# Side-chain changes in a minibinder against a bacterial AbiEii/AbiGii protein

The target was a bacterial nucleotidyl transferase of the AbiEii/AbiGii toxin family.

Target sequence: MDEQLEFVKLIASRLDSAGILYMMTGSMAMAIYSIPRMTRDIDLVVEVTPADVDKIVGLFSEDCYIDHDSVRQAVHAHGMFNIIHNDWVIKADFIIRKNDAYRREEFARRQKIDIENVTISVVAAEDLILSKLVWGKRSRSELQLRDVRQMISTVSELDWKYMQKWATILGIDDLLRKAKGKNE

Starting binder sequence: MITYKPKLKLNGKTFNIELTADDGFGSIALIDYPEDELTMEEYREVLKFMMKYPKDLGYEIKEIFNFRRDDY

All structures and shifts in binding described here were predicted by computation, and none was observed experimentally.

Step 1. With E60K+E63M+D70P, predicted affinity rose over that of the starting binder. Binder D70 had lain near the like-charged target D43, whereas proline in this loop rested against target W135. Strand residue 63 exchanged a glancing contact with target N82 for packing against target M80, and residue 60 had no steady partner in either form. Reduced repulsion and added nonpolar contact probably helped, although no change was isolated. All three were carried forward.

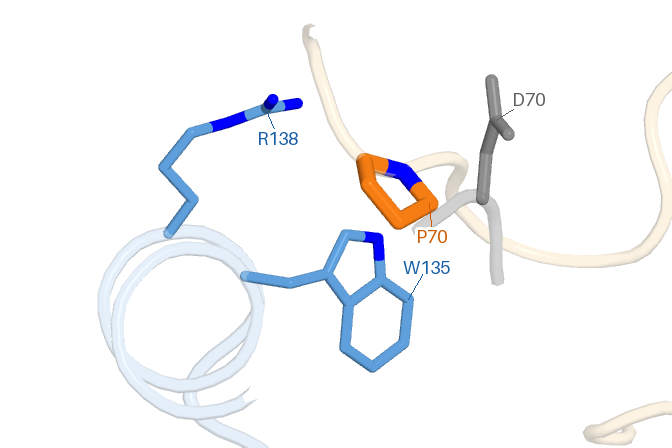
D70P beside target W135 and R138, with the old binder overlaid on the new pose, the old side chain gray, the new one orange and target residues blue. Dashes in these pictures mark polar contacts in a single prediction; only those that persist from model to model count as bonds in the text.

Step 2. D36T+L38V+D71N was expected to give a weaker binder than the best design so far and was dropped. Among these loop changes, threonine gave up the salt bridge from binder D36 to target R37, a plausible cost. V38 preserved the backbone hydrogen bond to target R40, and residue 71 remained marginal.

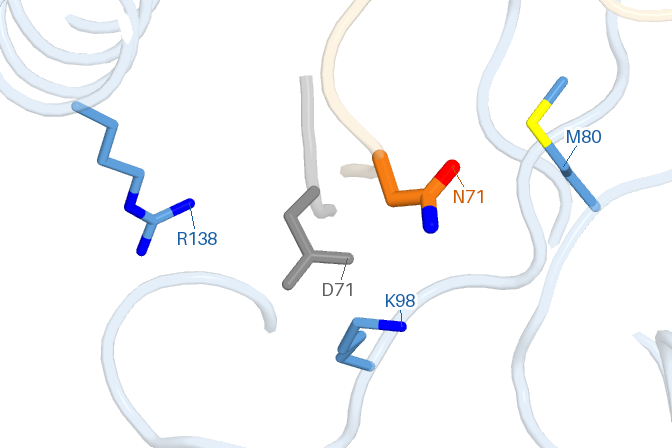
D71N with target M80, K98 and R138.

Step 3. Predicted affinity fell with T39E+M63S+Y72R, which was discarded. Serine lost the methionine's contact with target M80, although binder F65 now met that residue. At the binder's C terminus, packing against target I95 gave way to a backbone hydrogen bond with target R138. Residue 39 stayed peripheral, so the lost nonpolar contacts seemed the likelier cause.

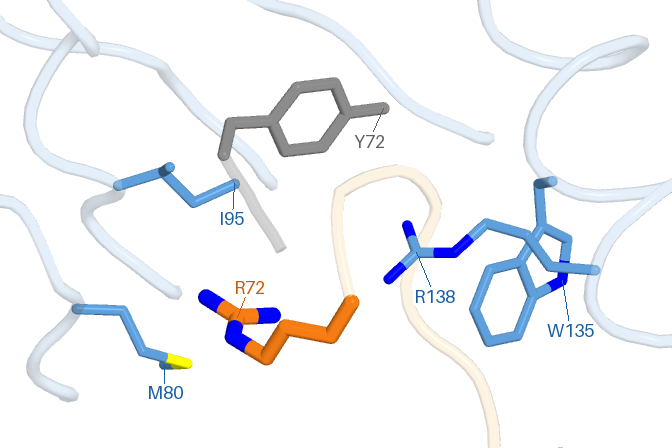
Y72R with target M80, I95, W135 and R138, the old binder overlaid on the new pose.

Step 4. I61V+M63Q+P70D lowered predicted affinity and was not kept. V61 retained the backbone hydrogen bond to target Y65, and Q63 still lay against target M80, even bonding to its backbone. The clearest loss was at binder position 70, where aspartate found nothing to replace the proline's contact with target W135.

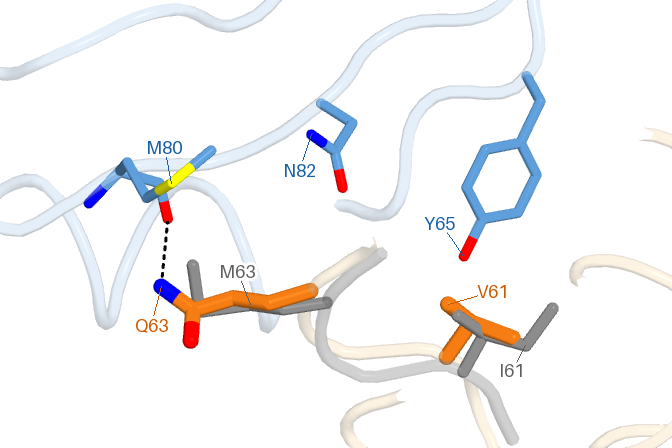
I61V+M63Q with target Y65, M80 and N82.

Step 5. L47F+K62Q+M63R was expected to yield a far weaker binder and was rejected. The complex could not be modelled reliably, leaving the new contacts unknown. Binder L47, in the first helix, had nestled among target I84, V89, I90 and K91, where a phenyl ring may have been too bulky. Arginine also replaced the nonpolar partner of target M80.

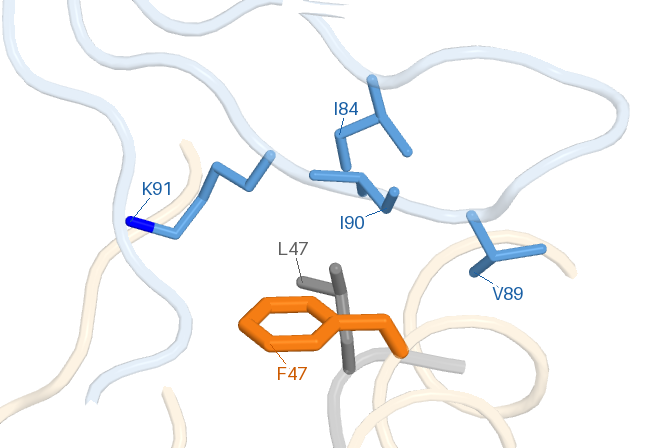
L47F with target I84, V89, I90 and K91.

Step 6. E35D+L38Y+I64Y left predicted affinity essentially unchanged, and the best design so far stood. Y38 added packing against target R40, and Y64 reached target Y65 and I84 while keeping its backbone bond to target N82. The shorter D35 escaped nearby negative charges but lost a hydrogen bond to the backbone of target D41. Gains and losses may have cancelled.

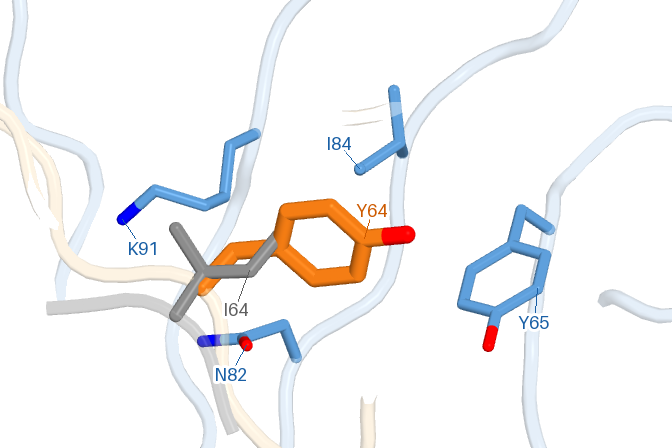
I64Y with target Y65, N82, I84 and K91.

Step 7. Predicted affinity fell sharply with L38F+L47F+P70A, which was set aside. No dependable binding geometry emerged. Alanine replaced the proline that had met target W135, but the change shared with step 5 was L47F, which strengthened the suspicion against it without isolating it.

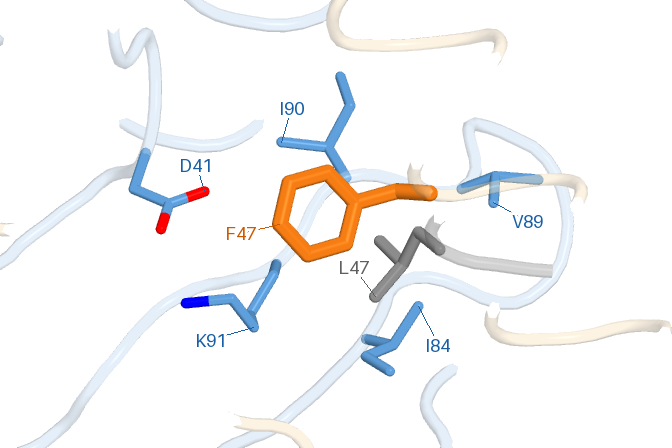
L47F with target D41, I84, V89, I90 and K91.

Step 8. D36E+K48R+R69M produced what was expected to be a weaker binder and was not retained. Binder R69 had formed salt bridges from its loop to target D43 and D93, whereas neutral methionine only leaned on target W135. E36 lost the bridge to target R37, while R48 maintained contact with target V89. A new bridge between binder D71 and target K132 apparently did not compensate.

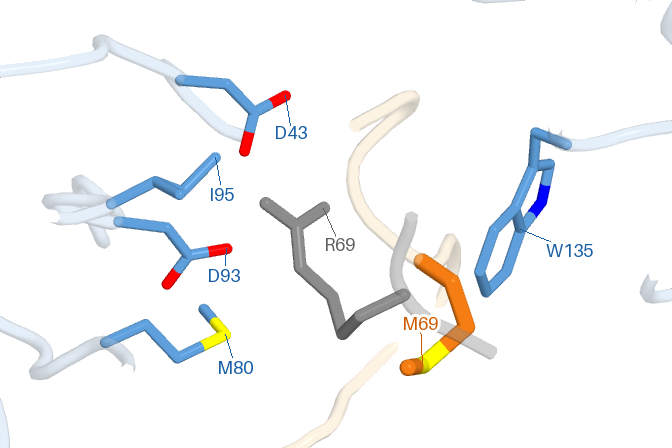
R69M with target D43, M80, D93 and W135.

Step 9. A large fall in predicted affinity followed L47M+N66V+Y72F, and the changes were abandoned. M47 still touched target I84 and K91 but no longer V89 or I90, suggesting that the branched shape of leucine mattered as well as its hydrophobicity. F72 only grazed target I95, while V66 gained contact with target K91.

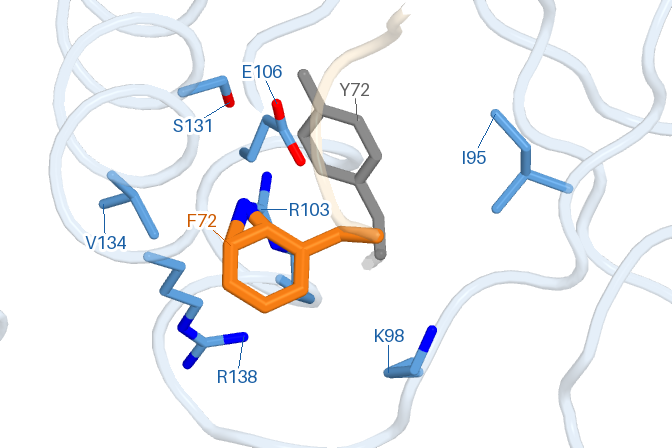
Y72F with target I95, K98, R103 and their neighbours.

Step 10. Predicted affinity held about level with R44K+I61L+P70E, which was not adopted. In the binder's helix, K44 reproduced the arginine's salt bridge to target E3, hydrogen bond to the target W88 backbone and contact with target V89. L61 added packing against target Y65. E70 left target W135 but paired with target K132, which may explain why an acid was tolerated here.

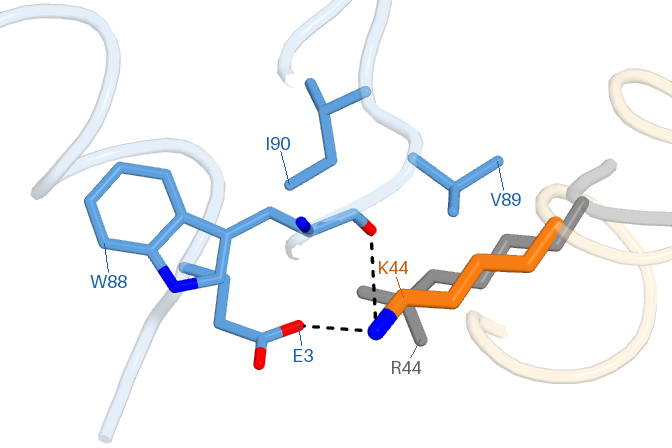
R44K with target E3, W88, V89 and I90.

Step 11. R44V+I64V+R68Q was expected to make a weaker binder and was dropped. Valine at position 44 kept the contact with target V89 but could not supply the polar bonds to target E3 and W88, and Q68 lost touch with target W135. Either loss could have mattered. V64 preserved its predecessor's contacts and added target I84.

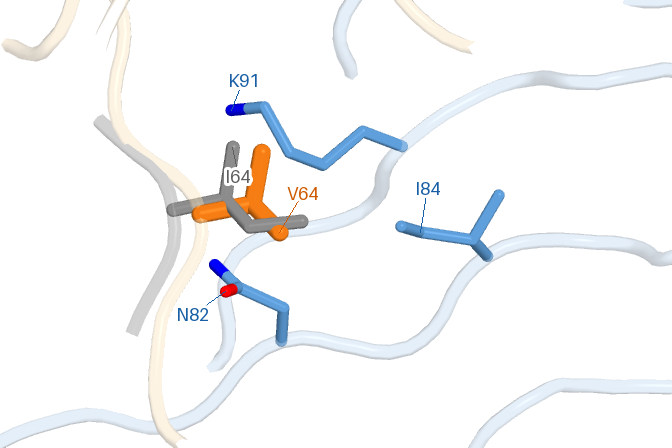
I64V with target N82, I84 and K91.

Step 12. With R44K+K62L+R69K, predicted affinity rose, and this became the best design so far. K44 again matched arginine. L62 kept its backbone bond to target S70 and added packing against target S70 and Q73. K69 bridged target D41 as well as D43 and D93, although it left target M80 and W135 and approached the like-charged target K91. Fuller pairing with the acidic cluster and the leucine's packing were both plausible contributors.

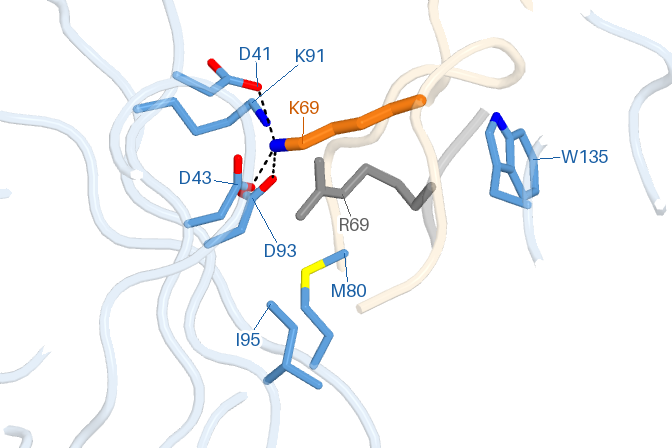
R69K with target D41, D43, K91 and D93.

Step 13. L38M+F67S+D71L made no appreciable difference to predicted affinity and was not carried forward. M38 held the backbone bond to target R40, and binder F67 had had little contact to lose. L71 traded contact with target W135 and a salt bridge to target R138 for packing against target M80, perhaps an even exchange.

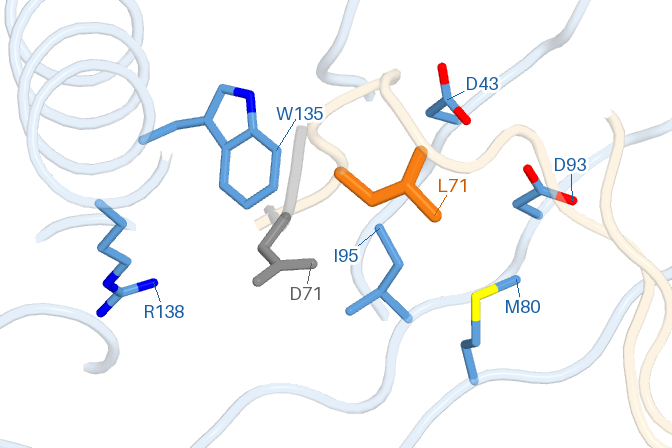
D71L with target M80, W135, R138 and nearby residues.

Step 14. D36G+L38I+F67I was expected to give a much weaker binder and was discarded. The changed residues' contacts explained little, since binder D36 and F67 had been marginal and I38 kept its backbone bond. Binder E35, however, lost its packing against target R40 and its bond to the target D41 backbone, so glycine or the β-branched isoleucine may have disturbed the loop.

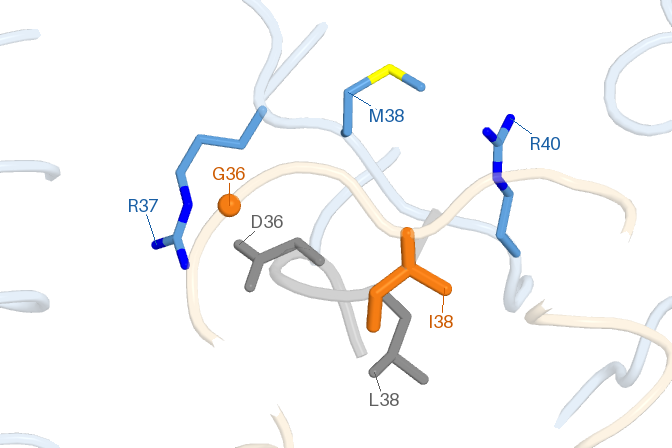
D36G+L38I with target R37, M38 and R40.

Step 15. Predicted affinity fell steeply with E35Y+L47W+I61V, which was rejected. The binder could not be placed with confidence, so contacts offered no explanation. Tryptophan may have overfilled the site of binder L47, although tyrosine could also have disrupted the loop beside target R40 and D41.

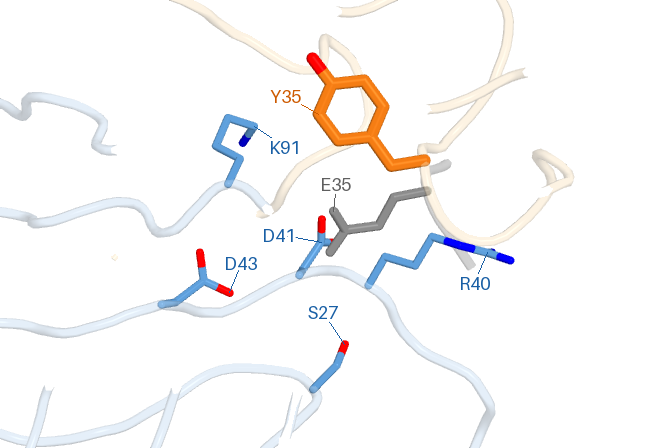
E35Y with target S27, R40, D41, D43 and K91.

Step 16. M40L+K44H+M51Y was expected to produce a far weaker binder and was not kept. All three helix positions lost contact. Histidine, shorter and mostly neutral, formed neither the bridge to target E3 nor the bond to target W88. L40 only brushed target R40, and Y51 retained target Y65 but not I84.

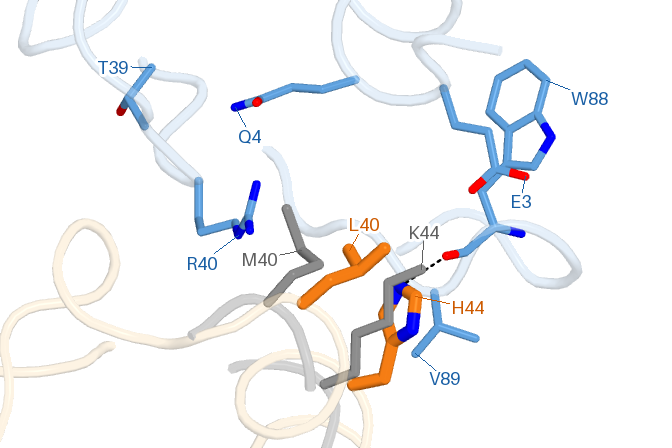
M40L+K44H with target E3, R40, W88 and V89.

The best design overall came from step 12 and carried R44K+E60K+K62L+E63M+R69K+D70P. It was expected to be a far stronger binder than the starting design, and its interface was modelled with confidence. In this complex, binder K60, initially unpartnered, formed salt bridges with target D67 and D69.

Final binder sequence: MITYKPKLKLNGKTFNIELTADDGFGSIALIDYPEDELTMEEYKEVLKFMMKYPKDLGYKILMIFNFRKPDY

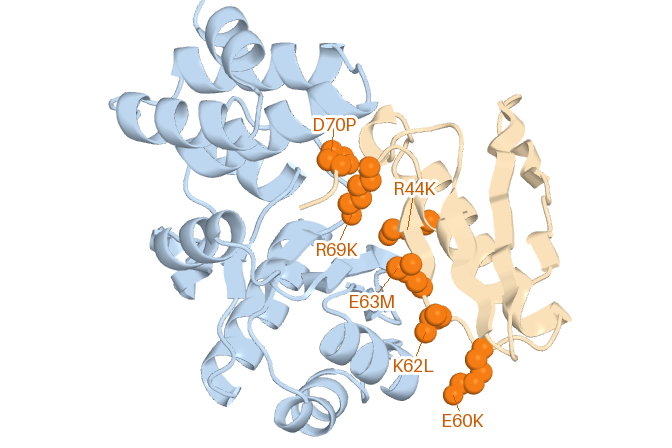
The whole final complex, with the target pale blue, the binder pale orange and side chains that differ from the start as orange spheres.

Because changes always came in groups, the preferences of single positions remained inferences. In the binder's helix, the predictions favored leucine at 47 against target I84, V89, I90 and K91, lysine or arginine at 44 beside target E3, and retention of the methionines at 40 and 51. Further along the binder, they favored lysine at 69 facing target D41, D43 and D93, with packing from leucine at 62, methionine at 63, proline at 70 and tyrosine at 72. Binder positions 38, 61 and 64 bonded through their backbones and accepted some other hydrophobic or aromatic side chains.

The predictions argued most consistently against replacing binder L47, since phenylalanine, tryptophan and methionine each accompanied a large fall in predicted affinity. They also disfavored removing the positive charge at binder position 44 or 69, placing a polar residue at 63, or replacing D36 in the binder loop that ran past target R37 and R40.